The target is a WYL domain-containing protein from the Clostridiaceae, and the sequence used here may be just one domain of it. The site is a patch of strands and adjoining loops that includes the start of the chain and mixes hydrophobic and charged side chains.

Target sequence: MEVLLTPIEVVATFTQDGRISPVRFRILRPDFGNETFFIHQITRRQRQRLGKKLIDIYTCKGRVQDYDRIFELKHEIHSGRWFLYRI

The binder is a nanobody, a single antibody domain with three variable loops, CDR1 to CDR3.

Starting design: QVQLQESGGGLEQPGGSLRLSCATSGVPSSNVRRGWYRQAPGKQRELVATFLYDGEAHYADFVEGRFTISRDNAKNTVYLQMNGLRPEDTAVYYCHAFGGGSGRRRLTHYWGQGTQVTVSS

Folding the sequences together gives this model.
Amino acid sequence: MEVLLTPIEVVATFTQDGRISPVRFRILRPDFGNETFFIHQITRRQRQRLGKKLIDIYTCKGRVQDYDRIFELKHEIHSGRWFLYRI
Amino acid sequence: QVQLQESGGGLEQPGGSLRLSCATSGVPSSNVRRGWYRQAPGKQRELVATFLYDGEAHYADFVEGRFTISRDNAKNTVYLQMNGLRPEDTAVYYCHAFGGGSGRRRLTHYWGQGTQVTVSS
């Protein structure tokens, strides 16, 4: 997997124990249209501190263009921004 | 067919400078991201610098203001100006393109052959 840092729009659920579970995302560019990419499983959650930024990395399995893929999402905790980090 | 050709690597002293170039062909200039990665022996390939889709440049933290990515769209060429070189910058530097196609190619990585940068006293 290679680093991309593509900004994305994410739909997530919040569990009763306070965990964030991303469910689906979109890349808001004309070449992706309204295409939605679904997350079927979160296999790893990892929290890191990079300088003053607190980030969560989610390793995911999901359906991308009719294929199951492994990819990573990045969540910058303080800004609320999400990225397709690696695919 | 997508082709990426790097040039400009070499041997340099600590504190020195190099300018890497990457000519691209076979990829439309719109909707493609271009950038630079590097790989030292025994390490994973890591992002150095890239243009984001909005045209803004993004740099890895270790760059610390020493490198500048730029481009010449008329020549389909991307550059990496590397100043203040350190021994830990020694690596093979790869030109990278992502997307720019249709279907599966919208999520496809393209790589050059790499150019060696060596920084030693």

Residues are numbered sequentially along each chain, not by an antibody scheme. Every structure and outcome below is computed, and no affinity has been measured. Each trial makes one or more swaps in the current lead, the best binder so far, and is compared with it.

## Trial 1: positions 98, 104 and 107

CDR3 receives leucine in place of Phe98, valine in place of Arg104 and phenylalanine in place of Leu107, which seems to hurt predicted binding. In the starting design, Phe98 rests on the target's Leu4 and Ile87, Arg104 on its Tyr67, and Leu107 on its Phe37 and Val64. The variant has no reliable pose. All three replacements are hydrophobic, so shape may matter here, but their effects cannot be separated.

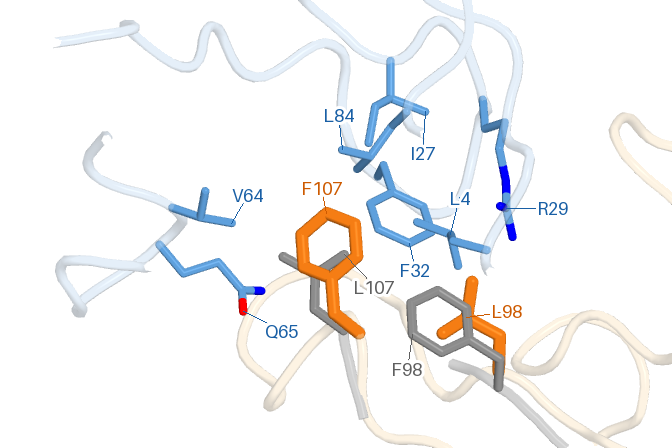
Positions 98 and 107 swapped to leucine and phenylalanine near target Leu4, Phe32 and Val64, with old side chains gray, new ones orange and target residues blue. Only one of the repeated predictions is pictured each time, with dashes for its possible hydrogen bonds; the description keeps to bonds found in a majority of the models.

## Trial 2: position 109

What arginine in place of His109 does, in essence, is reduce predicted binding. This CDR3 histidine lies against the target's Glu2 and Leu4 and hydrogen bonds to the backbone of its Ile87. Arginine might be expected to pair with the glutamate, but no dependable pose emerges. Its long, charged side chain may fit poorly here.

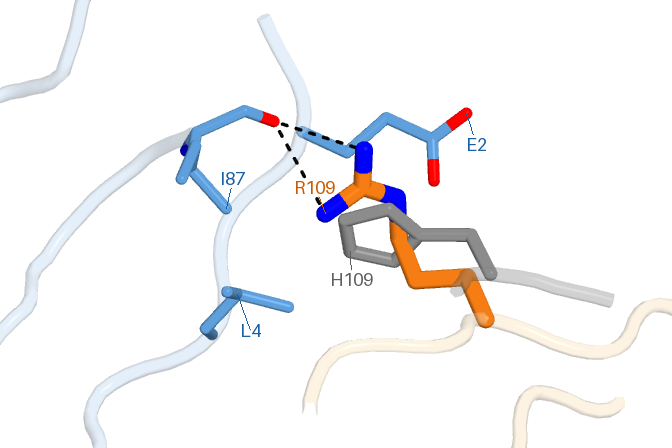
Arginine in place of His109, with target Glu2, Leu4 and Ile87.

## Trial 3: position 53

If serine is put in place of Tyr53, binding is expected to go down. The CDR2 tyrosine leans on the target's Thr6 and Arg29. The variant's placement is uncertain, but serine keeps only a hydroxyl and probably cannot cover the surface that the ring does.

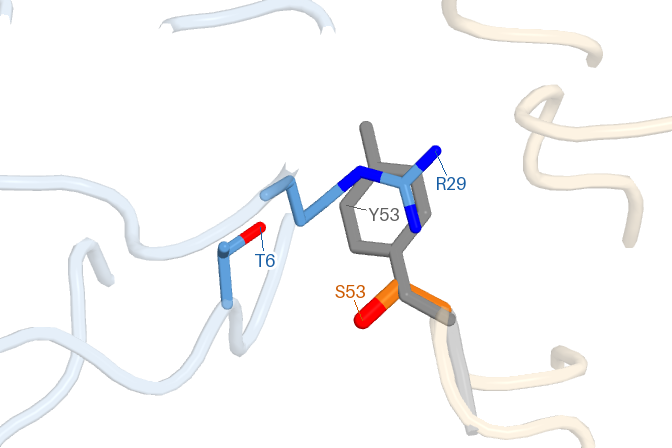
Serine in place of Tyr53, laid onto the earlier pose beside target Thr6 and Arg29.

## Trial 4: positions 33, 98 and 107

Once the binder has lysine in place of Arg33, leucine in place of Phe98 and tyrosine in place of Leu107, the modelled interaction is undermined. Arg33, in CDR1, hydrogen bonds to the target's Thr6 and Leu4 backbone, and the other two supply hydrophobic contacts. The variant cannot be placed with confidence. As in trial 1, a ring leaves position 98 and another arrives at 107, which casts suspicion on both without isolating either.

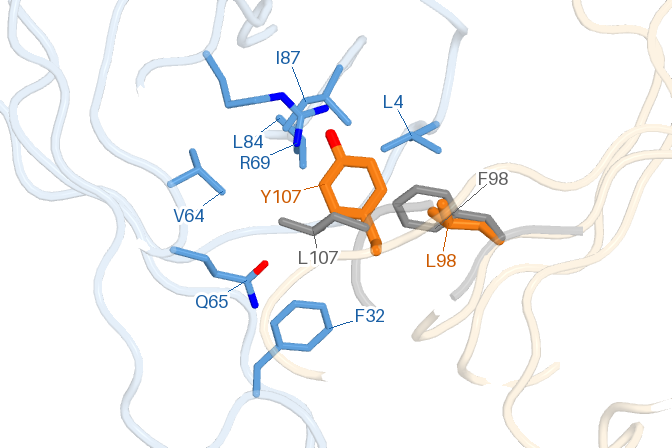
Leucine at 98 and tyrosine at 107, laid onto the earlier pose near target Leu4, Val64 and Ile87.

## Trial 5: position 106

On a first look, leucine in place of Arg106 seems to hurt predicted binding. This CDR3 arginine forms a salt bridge, a pairing of opposite charges, with the target's Glu35. Leucine cannot do so, and the loss plausibly explains why the variant finds no settled pose.

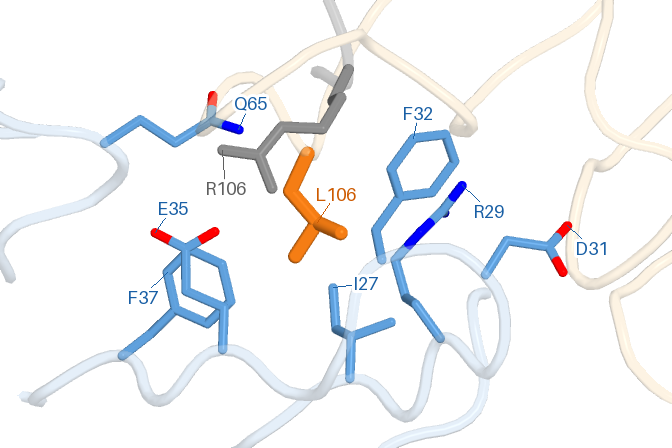
Leucine in place of Arg106, near target Phe32, Glu35 and Phe37.

## Trial 6: positions 103, 104 and 107

The effect of histidine in place of Gly103, tyrosine in place of Arg104 and phenylalanine in place of Leu107 is to reduce predicted binding. The backbone of Gly103 hydrogen bonds to the target's Gln65, while the other two touch its Tyr67, Phe37 and Val64. The new arrangement is unresolved. Three added rings may crowd this short stretch of CDR3.

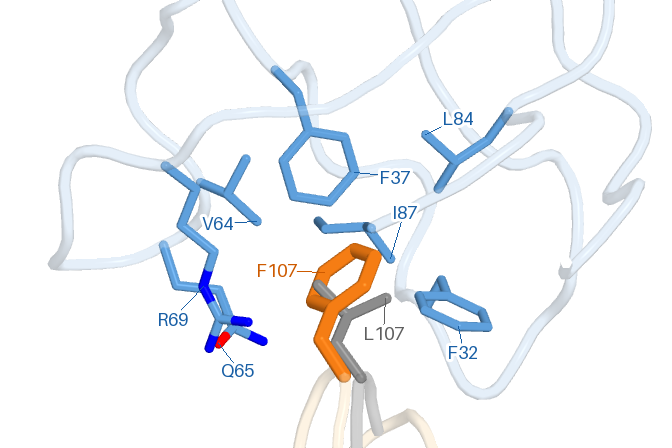
Phenylalanine in place of Leu107, near target Phe37, Val64 and Gln65.

## Trial 7: positions 33, 58 and 105

If the binder takes lysine in place of Arg33, tyrosine in place of His58 and serine in place of Arg105, binding is expected to go up. Lys33 keeps the hydrogen bond to the target's Leu4 backbone but loses the one to Thr6. Tyr58, in CDR2, rests on target Leu5 as histidine did, and CDR3 position 105 has no lasting contact before or after.

Elsewhere, binder Glu56 gains a salt bridge to target Arg81, and Leu107 meets target Gln65. The benefit may be indirect, and no single swap can claim it. All three pass into the current lead.

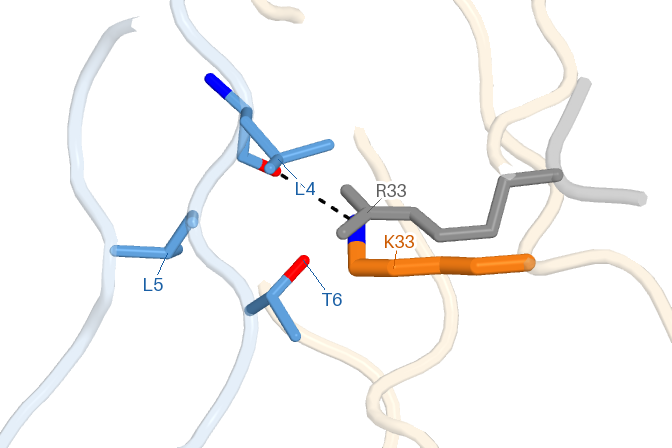
Lysine in place of Arg33, beside target Leu4, Leu5 and Thr6.

## Trial 8: positions 98, 104 and 107

With glutamate in place of Phe98, tyrosine in place of Arg104 and serine in place of Leu107, the modelled interaction is severely undermined. In the current lead, Phe98 covers the target's Leu4 and Ile87, Arg104 hydrogen bonds to its Tyr67, and Leu107 touches its Phe32, Val64 and Gln65. No trustworthy pose remains. Putting charged or polar groups against largely hydrophobic surfaces is a likely cost.

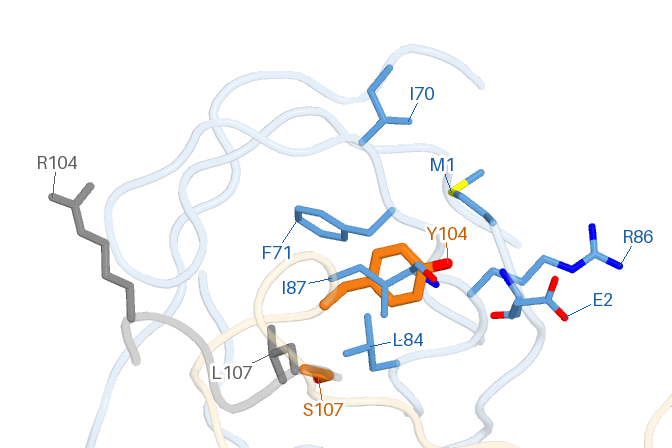
Tyrosine at 104 and serine at 107, laid onto the earlier pose with target Glu2, Phe71 and Ile87.

## Trial 9: positions 56 and 99

Threonine in place of Glu56, together with tyrosine in place of Gly99, appears to hurt predicted binding badly. Threonine cannot keep the CDR2 salt bridge to the target's Arg81. Gly99, in CDR3, only grazes the target's Arg29 and Asp31, but may give the loop needed flexibility. With the pose undetermined, either swap could be responsible.

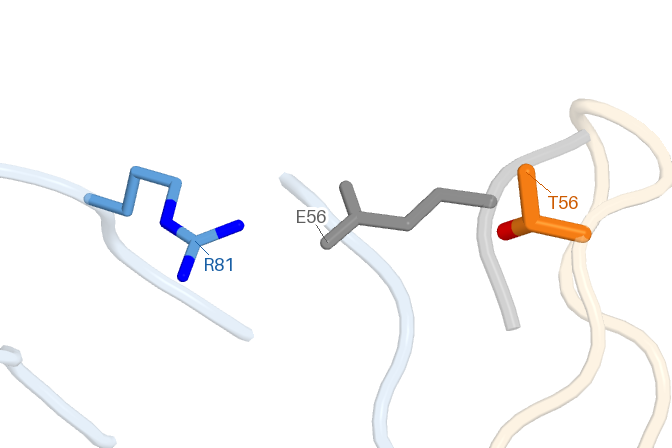
Threonine in place of Glu56, beside target Arg81.

## Trial 10: positions 31 and 53

What tryptophan in place of Asn31 and aspartate in place of Tyr53 do is sharply reduce predicted binding. Both original residues meet the target's Arg29, Asn31 through a backbone hydrogen bond from CDR1 and Tyr53 by packing. Aspartate offers a complementary charge, yet the variant has no convincing pose. Losing the ring may be costly, as in trial 3, though the bulky tryptophan could also contribute.

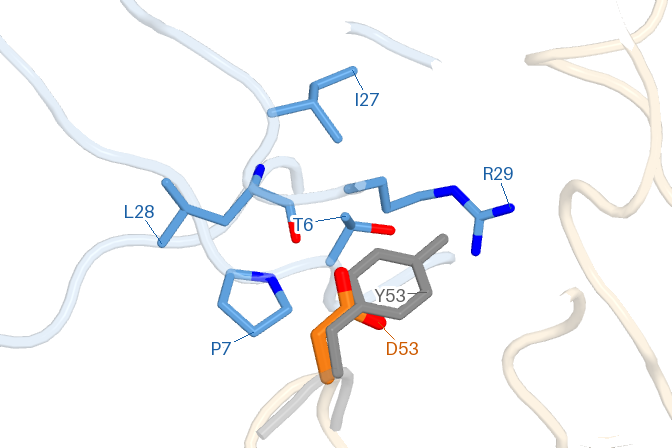
Aspartate in place of Tyr53, near target Thr6, Pro7 and Arg29.

## Trial 11: position 100

If tyrosine is put in place of Gly100, binding is expected to fall steeply. This CDR3 glycine just brushes the target's Arg29 and Asp31, and the variant cannot be positioned reliably. The loop, in this particular design, may be unable to accommodate a large ring.

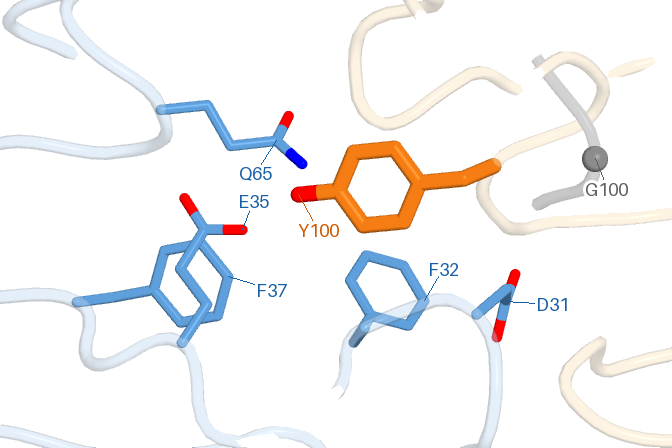
Tyrosine in place of Gly100, laid onto the earlier pose near target Asp31, Phe32 and Glu35.

## Trial 12: positions 99 and 106

Once the binder has aspartate in place of Gly99 and serine in place of Arg106, the modelled interaction is undermined. Arg106 now pairs with the target's Glu35, rests on its Phe32 and hydrogen bonds to its Asp31 backbone. Serine is too short to do all this, and the aspartate adds negative charge near acidic target residues. The pose is unclear, so both explanations are tentative.

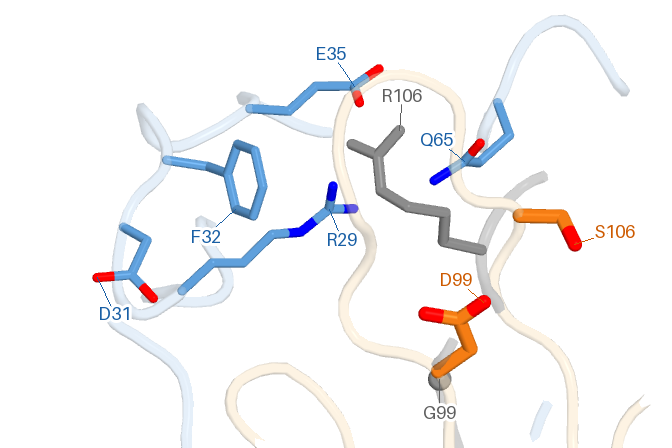
Aspartate at 99 and serine at 106, near target Arg29, Asp31 and Glu35.

## Trial 13: position 104

Serine in place of Arg104 seems to hurt predicted binding. The arginine both lies against the target's Tyr67 and hydrogen bonds to it. No firm pose is available for the variant, but serine probably lacks the reach.

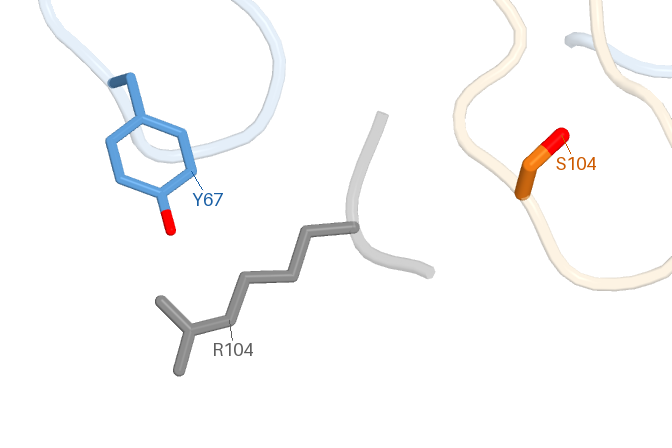
Serine in place of Arg104, laid onto the earlier pose beside target Tyr67.

## Trial 14: position 55

What aspartate in place of Gly55 does is boost predicted binding. Neither residue holds a contact with the target from this CDR2 position. Binder Lys33 gains packing on target Thr6, while binder Leu47 and Tyr53 lose theirs on target Val3 and Arg29, respectively. These contacts do not explain the gain, which might come from loop shape or overall charge. Asp55 joins the current lead.

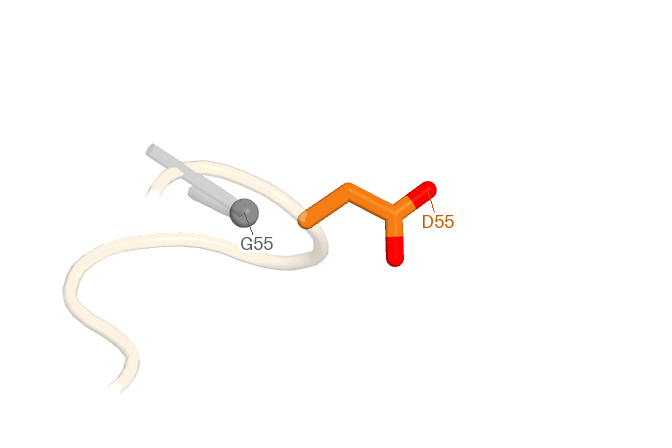
Aspartate in place of Gly55, with no target residue close enough to be drawn.

## Trial 15: positions 100 and 109

If tyrosine is put in place of Gly100 and serine in place of His109, binding is expected to go up. Where glycine only skimmed target Asp31, Tyr100 packs against the target's Arg29 and Glu35 and hydrogen bonds to the latter. Ser109 gives up the histidine's hold on target Glu2 and Ile87 and scarcely reaches Leu4.

The pose shifts. Binder Lys33, Leu47 and Phe98 gain contacts with target Pro7, Val3 and Thr6, respectively. Binder Leu52 leaves target Pro7, Phe98 leaves target Ile87, and Arg104 loses its hydrogen bond to target Tyr67.

The same tyrosine fares badly in trial 11, so context matters. The smaller residue at 109 may let the binder settle where the ring fits, although Asp55 is also new since then. Both swaps enter the current lead.

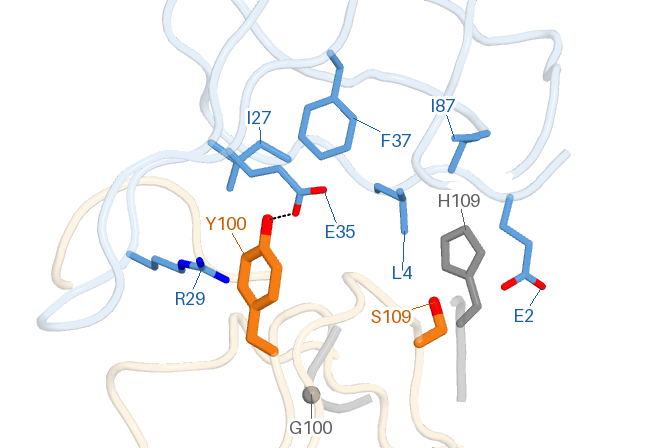
Tyrosine at 100 and serine at 109, with target Leu4, Arg29, Glu35 and Ile87.

## Trial 16: position 100

Once aspartate stands in place of Tyr100, the modelled interaction is greatly weakened. Aspartate forms a salt bridge with the target's Arg29 but gives up the tyrosine's packing and its hydrogen bond to target Glu35. The pose moves, with binder Tyr53 leaving target Pro7 and Leu107 meeting target Val64. A charge pair apparently cannot replace the ring, especially with an acidic target residue nearby.

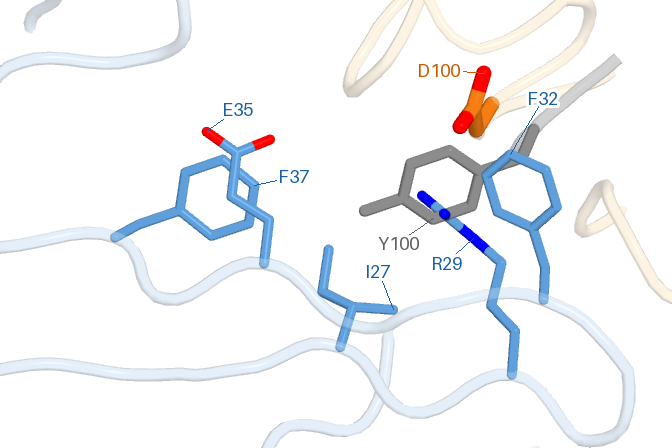
Aspartate in place of Tyr100, near target Arg29, Glu35 and Phe37.

## Trial 17: position 100

Isoleucine in place of Tyr100 seems to hurt predicted binding severely. It has neither a flat face to lay against the target's Arg29 nor a hydroxyl for its Glu35, and the variant has no credible pose. Hydrophobic bulk alone appears insufficient.

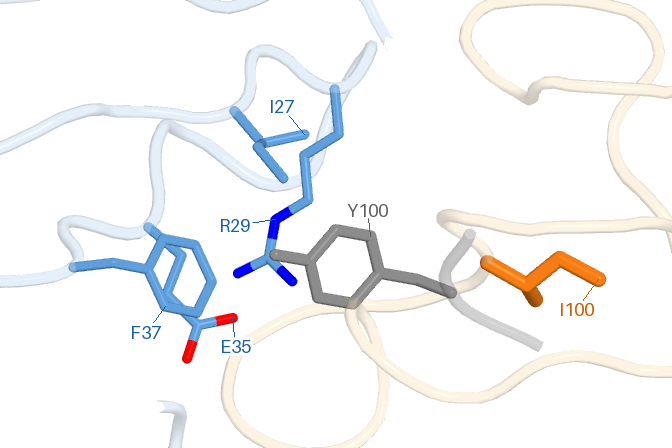
Isoleucine in place of Tyr100, laid onto the earlier pose near target Ile27, Arg29 and Glu35.

## Trial 18: position 98

The effect of tryptophan in place of Phe98 is to reduce predicted binding. Phenylalanine now sits on the target's Leu4, Thr6 and Leu84. Tryptophan keeps the first two and adds a hydrogen bond to Thr6, but loses Leu84. A close hydrophobic fit seems to be worth more here than the extra bond.

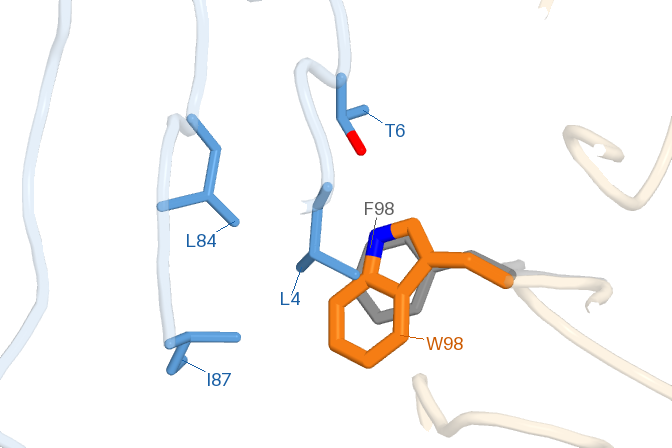
Tryptophan in place of Phe98, with target Leu4, Thr6 and Leu84.

## Trial 19: positions 52, 53 and 100

If the binder takes isoleucine in place of Leu52, aspartate in place of Tyr53 and arginine in place of Tyr100, binding is expected to drop sharply. Ile52, in CDR2, keeps target Phe83 and adds Pro7. Asp53 abandons the tyrosine's packing on target Pro7, Arg81 and Phe83 and only grazes Arg29. Arg100 leaves target Arg29, forms a salt bridge with Glu35, and packs and hydrogen bonds at Phe32.

The binder shifts, gaining CDR3 contacts with target Phe32 and Tyr67 but losing others, including the salt bridge from its Arg45 to target Glu2. Removing both tyrosines is a plausible cause, though no swap is isolated.

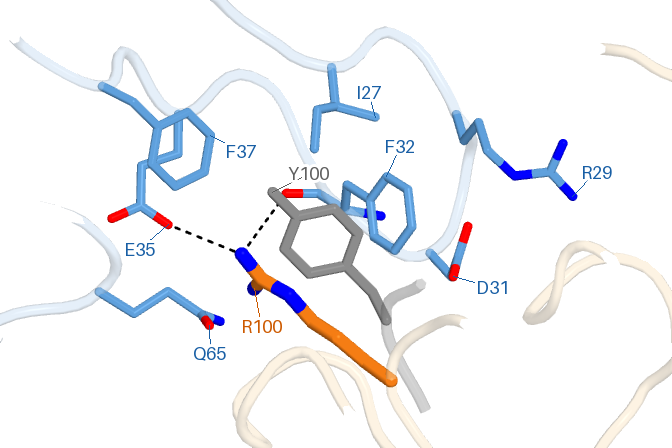
Arginine in place of Tyr100, near target Arg29, Phe32 and Glu35.

## What the target wants

The best design is the one from trial 15, carrying Lys33, Asp55, Tyr58, Tyr100, Ser105 and Ser109. Its predicted binding is far better than that of the starting design, although the modelled interface is only moderately certain.

Final design: QVQLQESGGGLEQPGGSLRLSCATSGVPSSNVKRGWYRQAPGKQRELVATFLYDDEAYYADFVEGRFTISRDNAKNTVYLQMNGLRPEDTAVYYCHAFGYGSGRSRLTSYWGQGTQVTVSS

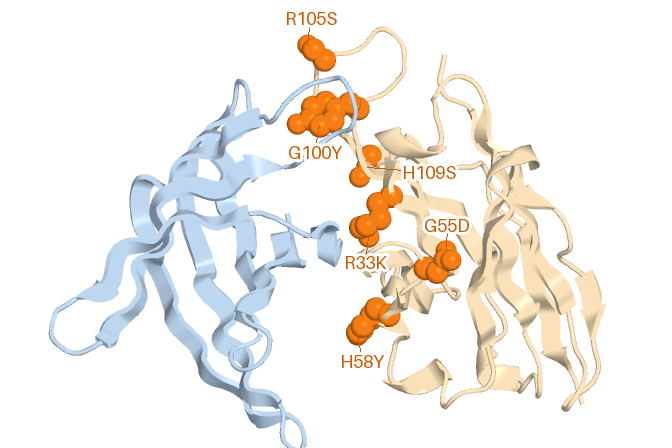
The final complex, with the target pale blue, the binder pale orange and the side chains that differ from the start as orange spheres.

The predictions favor a binder that follows the start of the target chain. Binder Lys33 and framework Tyr37 hydrogen bond to the target's backbone at Leu4 and Val3, framework Leu47 and Trp111 cover its Val3 and Glu2, and Thr50 and Tyr58 cover its Leu5. Salt bridges join binder Arg45 to target Glu2 and binder Glu56 to target Arg81, while binder Leu52 and Leu107 rest on target Phe83 and Phe37. These contacts have less direct support, as none is tested by a lone swap.

Single swaps argue most clearly for three aromatic binder residues: phenylalanine at 98 against target Leu4, Thr6 and Leu84; tyrosine at 53 against target Pro7, Arg81 and Phe83; and tyrosine at 100 against target Arg29 and Glu35. The last is favored in the design that also has Ser109 and Asp55. Arginine is preferred at 104 and 106, although both are tested before the pose shifts.

The predictions discourage trading those rings for small or charged side chains, or using isoleucine at 100, tryptophan at 98 or arginine at 109. On this surface, a new salt bridge or hydrogen bond does not appear to repay the loss of a well-fitted ring.